A proline on one of the target's helices lay at the heart of the site, with leucine and glutamate side chains close by. The target was an archaeal VapC9 PIN-like domain-containing protein, and the binder was a 121-residue nanobody. Every structure and every verdict on binding came from prediction, not measurement.

Target sequence: METNWTWNNPVIVMQRVIVDACGWVAVIEAGINIDKALMETFGSKNLALVPKVLEELESLNDKKLMIPMLVSKSESFIPSNVDSKHTDDLLFALSIEKGWPVLTVDTQLKRRLSQANQPWIEVIGNSHLRFVD

Starting binder: QVQLVESGGGLVQAGGSLRLSCAASGFTLSNYTVGWYRQAPGKQRELVAAIMPYGLPAYADFVKGRFTISRGNAKNTVYLQMNSLSVEDTAVYYCATQSGPSLDESAFDYWGQGTQVTVSS

Structure prediction before any mutation:
Amino acid sequence: METNWTWNNPVIVMQRVIVDACGWVAVIEAGINIDKALMETFGSKNLALVPKVLEELESLNDKKLMIPMLVSKSESFIPSNVDSKHTDDLLFALSIEKGWPVLTVDTQLKRRLSQANQPWIEVIGNSHLRFVD
Amino acid sequence: QVQLVESGGGLVQAGGSLRLSCAASGFTLSNYTVGWYRQAPGKQRELVAAIMPYGLPAYADFVKGRFTISRGNAKNTVYLQMNSLSVEDTAVYYCATQSGPSLDESAFDYWGQGTQVTVSS
Repeated sequence: METNWTWNNPVIVMQRVIVDACGWVAVIEAGINIDKALMETFGSKNLALVPKVLEELESLNDKKLMIPMLVSKSESFIPSNVDSKHTDDLLFALSIEKGWPVLTVDTQLKRRLSQANQPWIEVIGNSHLRFVD
Repeated sequence: QVQLVESGGGLVQAGGSLRLSCAASGFTLSNYTVGWYRQAPGKQRELVAAIMPYGLPAYADFVKGRFTISRGNAKNTVYLQMNSLSVEDTAVYYCATQSGPSLDESAFDYWGQGTQVTVSS
């Protein structure tokens, strides 16, 4: 944890994890305790949810996805200064805007994040998370 | 018969506050995405705020923490609390609903008649 100190009060830099639909599905299917896993791999369990991702998860019509739990752990963000309605573009834009990692297993999105020096978190071995910087 | 009725608009001085209400009849709002859109003369209609399934709020960037959307559980009503208003917030404000979580304007099936908000300097 990095603390930004001022002469009167410490400032804690809050980080969030941007949730991609495929990343959430992978977490659920692997039976991962997301809070514990994120604290162990990244040091923050705070989630960021783009409304388009909620739309995609709802379209799967699968109660096993625990969407109410995802929402309860998340704050919503609409990326600014992006003219696309495509989910990958919105996730990428938010990643650039905030510097937050994206939870995803999408190979094309990971390549794009890598080219822009942006981090991600992925599910490995259907059992745990890895932070990739 | 499905209806949405906006209220709470009016004239307010810059820096002031208004609370808009969107009341539904003929259906239950709690299962719907409810959005507030606004349109100033000569401008495109734009999303201001929405409250999505599971109570997830979403805000346009220009809101910048000034507005809060909420549901009134017992009154089949959605509210938009607007604080720190400026002349740029002058517009007709529309309440709209749709059964899914999409925030695309075209996905909204039912629209109210609108309520005028006028902010004077």

Residues were numbered sequentially along each chain, not by an antibody scheme. In the binder's CDR2, Met52 rested on target Pro51 and Leu54, Tyr54 and Leu56 covered a largely nonpolar patch around target Val71, and Pro57 made a backbone hydrogen bond to target Ser76. Pro101 and Leu103 reached the target from CDR3. Each trial was compared with the reference, the best design up to that point.

Our calculations indicated that Pro101→His strongly disfavored complex formation. The proline had lain against target Leu54, Glu55 and Glu58, whereas the histidine variant could not be placed reliably. A polar ring may have been a poor substitute for a nonpolar one.

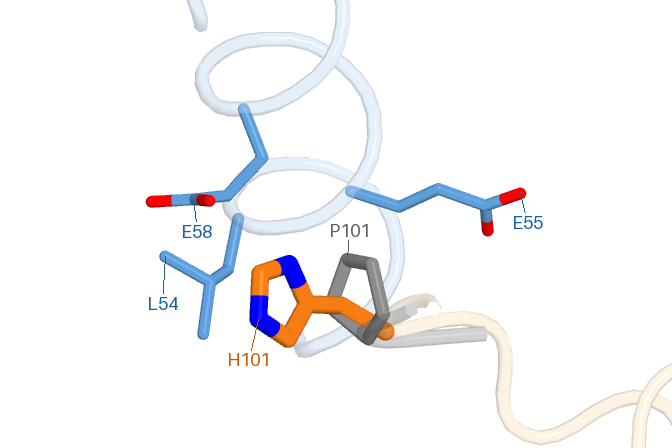
Pro101→His laid onto the earlier pose, with the old side chain gray, the new one orange, and target Leu54, Glu55 and Glu58 blue. Dashes in these pictures mark polar contacts in a single prediction; the text counts only contacts that most of the models share.

With Ala58→Val, the binder was predicted to grip the target better. Alanine had reached only target Ile78, while valine also met Pro51, probably filling a small hydrophobic gap. Target Leu54 gained contact with binder Leu56 and lost it with Pro101. This variant became the reference.

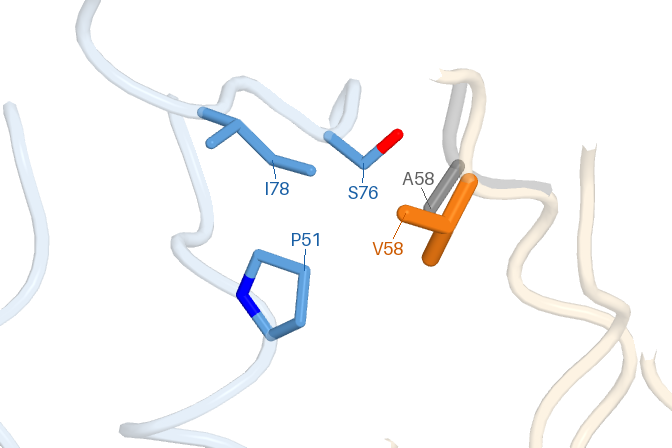
Ala58→Val beside target Pro51, Ser76 and Ile78.

The Ser102→Arg + Leu103→Val variant performed far worse than the reference in the modelling. Serine had only grazed target Glu55; arginine formed a salt bridge with it but also approached the like-charged target Lys52. Valine kept leucine's contact with target Pro51. This trial alone could not divide the loss between the mutations.

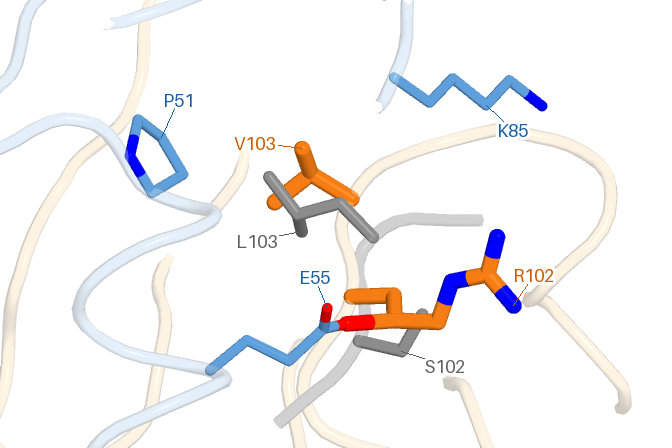
Ser102→Arg + Leu103→Val with target Pro51, Glu55 and Lys85.

The complex bearing Asp104→Lys was predicted to be much looser than the reference. Aspartate had sat just within reach of target Lys85, and the variant had no dependable binding geometry. Repulsion between the two lysines was a plausible cause.

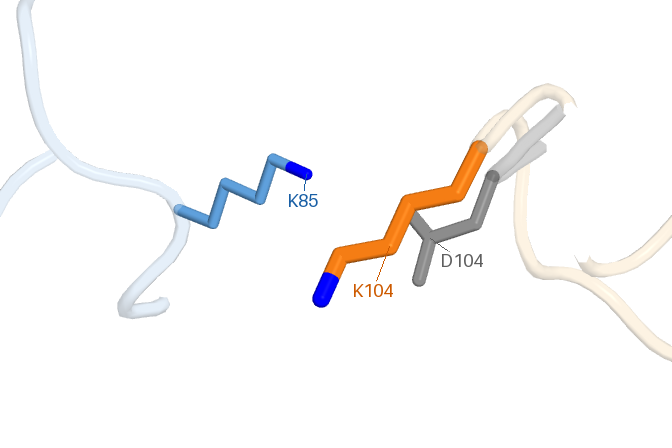
Asp104→Lys on the earlier pose, near target Lys85.

Calculations indicated that Leu56→Glu weighed heavily against binding. Leucine had nestled among target Leu49, Leu54, Val71 and Ser76. No convincing complex emerged with glutamate, presumably because burying a charge among mostly nonpolar groups is costly.

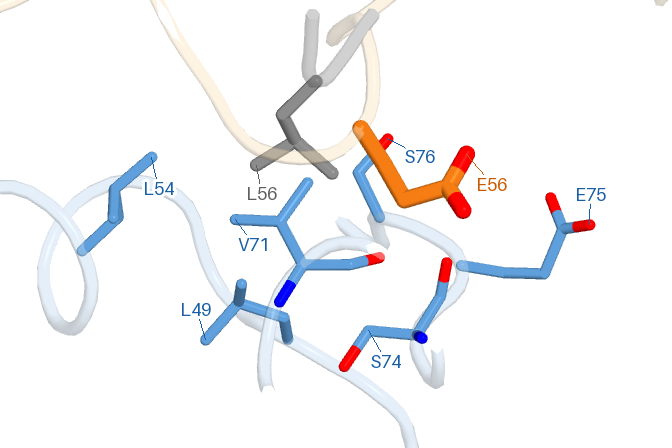
Leu56→Glu on the earlier pose, among target Leu49, Leu54, Val71 and Ser76.

With Val58→Trp, the predicted grip was far worse. Valine had fitted against target Pro51 and Ile78, but tryptophan left the binder's position uncertain. The space seemed too small for an indole ring.

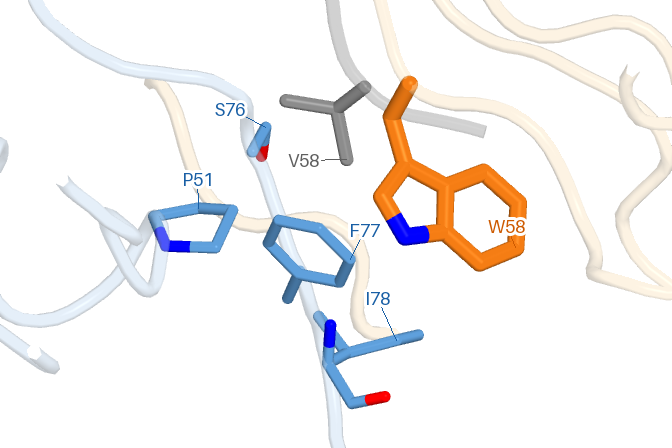
Val58→Trp beside target Pro51, Ser76, Phe77 and Ile78.

The variant carrying Ser102→Arg alone was predicted to perform on par with the reference. Arginine again replaced serine's glancing touch with a salt bridge to target Glu55, for no net gain, perhaps because an exposed ion pair competes with water. This pointed to Leu103→Val, alone or in combination, as the source of the earlier loss, although its retained contact with target Pro51 did not show why.

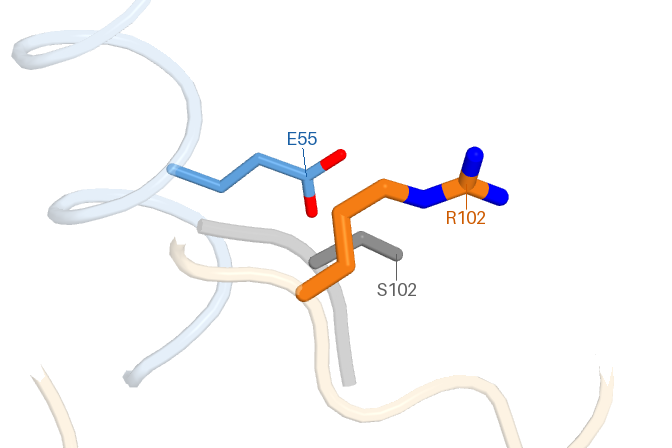
Ser102→Arg next to target Glu55.

The modelled complex bearing Pro101→Arg was much looser than the reference. Proline had leaned on target Glu55 and Glu58, yet the opposite charge yielded no trustworthy arrangement. The position appeared to need nonpolar packing, which the methylene groups of glutamates can offer, more than charge pairing.

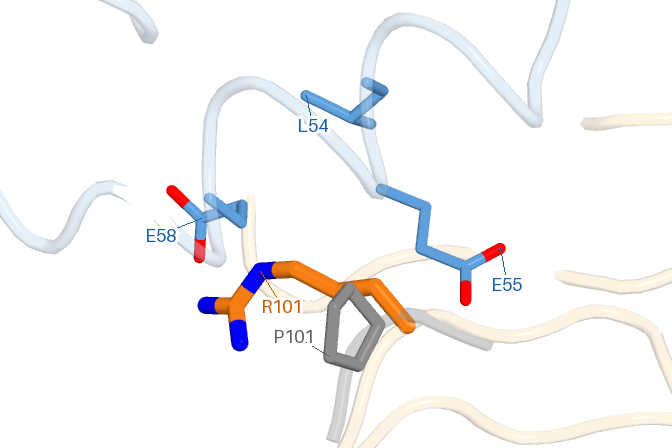
Pro101→Arg on the earlier pose, with target Leu54, Glu55 and Glu58.

By our calculations, Val58→Tyr + Pro101→Gly sharply disfavored the complex. Valine had met target Pro51 and Ile78, and proline target Glu55 and Glu58; the variant's contacts were too uncertain to read. Tyrosine may have crowded its site, and glycine may have lost packing and loosened CDR3, but neither was tested alone.

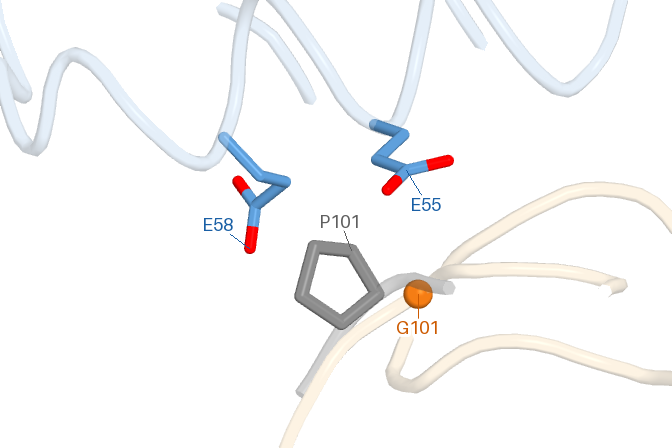
Pro101→Gly on the earlier pose, near target Glu55 and Glu58.

With Tyr54→Leu, the binder was expected to hold the target far more weakly. Tyrosine had lain across target Glu58, Ile67, Pro68 and Val71 and hydrogen-bonded to Glu58. The variant found no well-defined placement, suggesting that hydrophobicity could not replace the ring, its hydroxyl, or both.

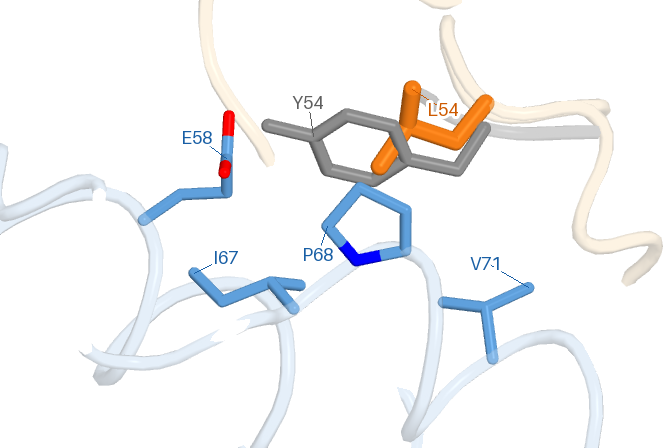
Tyr54→Leu on the earlier pose, with target Glu58, Ile67, Pro68 and Val71.

The Pro101→Phe variant outperformed the reference in the predictions. Phenylalanine kept proline's contacts with target Glu55 and Glu58 and also reached Leu54, while binder Asp104 gained a salt bridge to target Lys85. A broad nonpolar ring probably covered this helix more fully. The new reference carried Val58 and Phe101.

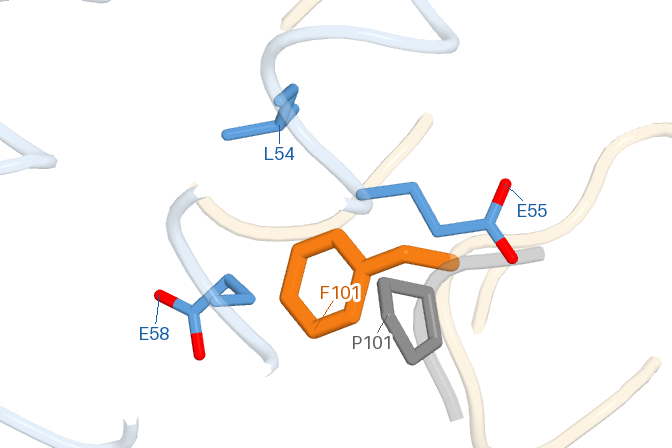
Pro101→Phe against target Leu54, Glu55 and Glu58.

The complex bearing Phe101→Leu was computed to be looser than the reference. Leucine touched the same target residues, Leu54, Glu55 and Glu58, and binder Tyr54 even gained contact with Leu54. The contacts did not explain the decline, though leucine offers less flat surface than a ring.

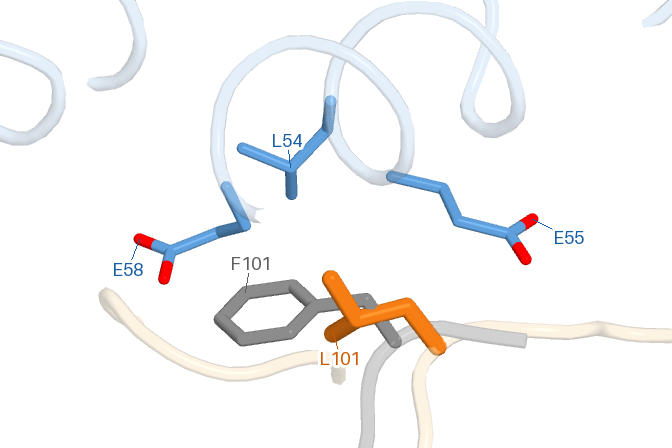
Phe101→Leu against target Leu54, Glu55 and Glu58.

Our calculations indicated that Phe101→Lys greatly hindered complex formation. The ring's packing against target Leu54, Glu55 and Glu58 gave way to an unresolved interface. As with arginine, the nearby acids apparently could not compensate for lost nonpolar contact.

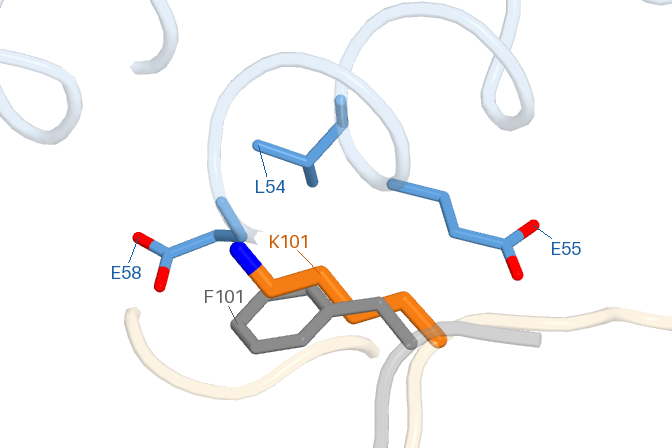
Phe101→Lys on the earlier pose, with target Leu54, Glu55 and Glu58.

With Leu103→Asp, the modelled grip was much poorer. Leucine had rested on target Pro51, and the variant could not be positioned with confidence. A short, charged side chain was probably ill suited to covering the proline ring.

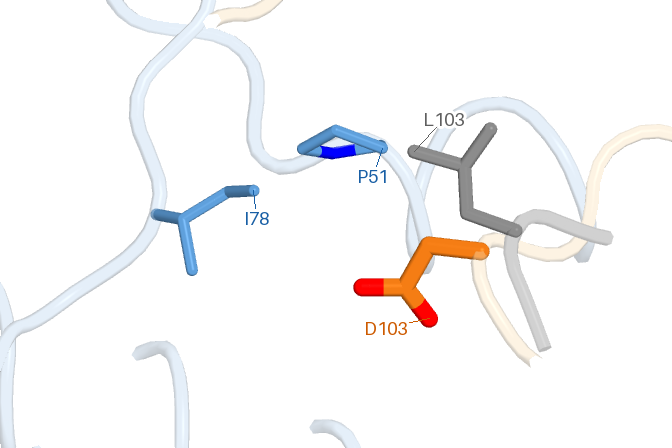
Leu103→Asp on the earlier pose, near target Pro51 and Ile78.

The Phe101→Lys + Ser102→Tyr variant was predicted to fare far worse than the reference. Phenylalanine had covered target Leu54, Glu55 and Glu58, with serine brushing Glu55, and no credible interface replaced theirs. Lysine alone had already caused a large loss, so the trial showed only that tyrosine did not rescue it.

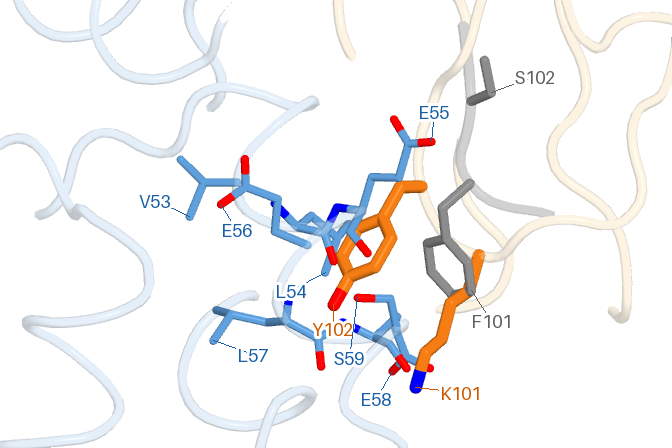
Phe101→Lys + Ser102→Tyr on the earlier pose, along target Val53 to Ser59.

The complex bearing Tyr54→Val was expected to be far looser than the reference. Valine could not supply the hydrogen bond to target Glu58 and was probably too short to span target Ile67, Pro68 and Val71. As with leucine at this position, the binding mode was uncertain.

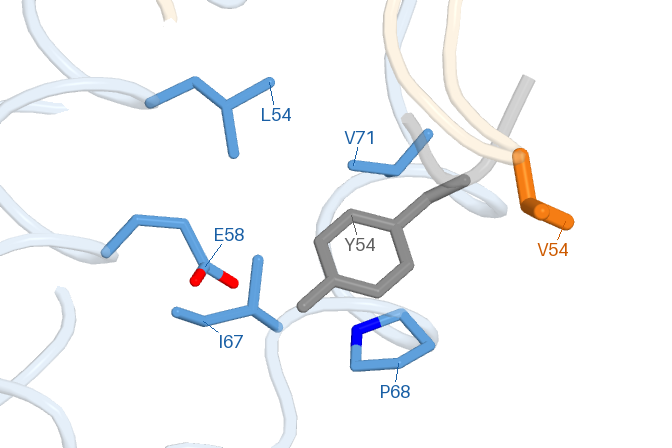
Tyr54→Val on the earlier pose, with target Leu54, Glu58, Ile67, Pro68 and Val71.

Our calculations indicated that Tyr32→Arg + Pro53→Gly favored complex formation. Binder position 32, in CDR1, made no consistent target contact before or after, and position 53 only skimmed target Leu54 in either form. The neighboring binder Tyr54 gained packing against Leu54. Glycine may have let CDR2 settle, or arginine may have contributed longer-range electrostatics, but neither mutation was isolated. Both were kept.

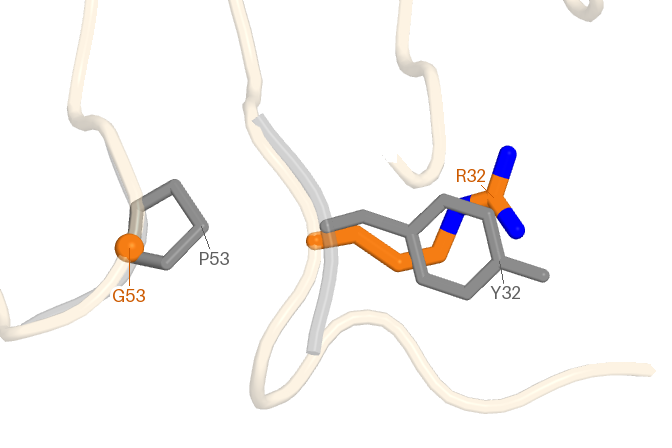
Tyr32→Arg + Pro53→Gly, with no target residue near enough to be drawn.

The best design of the series carried Tyr32→Arg + Pro53→Gly + Ala58→Val + Pro101→Phe. Its predicted binding was far better than that of the starting binder, and its interface was modelled with confidence.

Final binder: QVQLVESGGGLVQAGGSLRLSCAASGFTLSNRTVGWYRQAPGKQRELVAAIMGYGLPVYADFVKGRFTISRGNAKNTVYLQMNSLSVEDTAVYYCATQSGFSLDESAFDYWGQGTQVTVSS

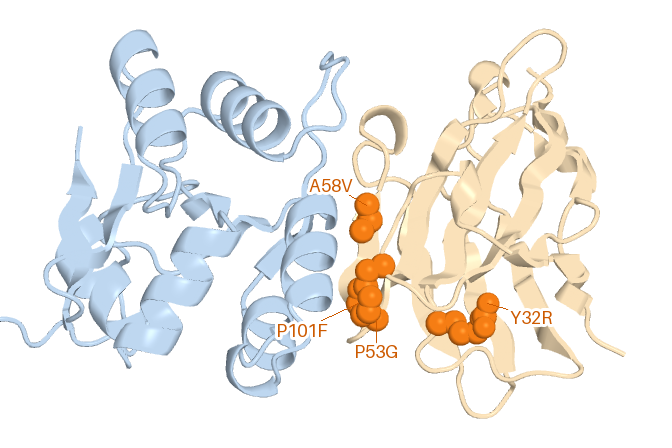
The whole final complex, with the target pale blue, the binder pale orange, and side chains that differ from the start as orange spheres.

Overall, the predictions favored a binder that covered the target's nonpolar surface around Pro51, Leu54 and Val71 with closely fitted side chains. In CDR2, this meant Tyr54, for its ring and its hydrogen bond to target Glu58, a hydrophobic Leu56, and a small branched Val58. Binder Met52 and the Pro57 backbone also contributed contacts, and framework Asp61 hydrogen-bonded to target Ser80 while lying near the like-charged target Glu97, but these positions were never varied. In CDR3, the predictions favored a nonpolar aromatic at 101, leucine at 103, and aspartate at 104 opposite target Lys85, while 102 accepted serine or arginine. Arg32 and Gly53 were favored as a pair.

The changes to avoid in the binder, according to the predictions, were aliphatic replacements at 54, acids at 56 or 103, a bulky ring at 58, lysine at 104, and probably a shorter side chain at 103. At 101, histidine, arginine and lysine were all strongly disfavored despite the neighboring target glutamates.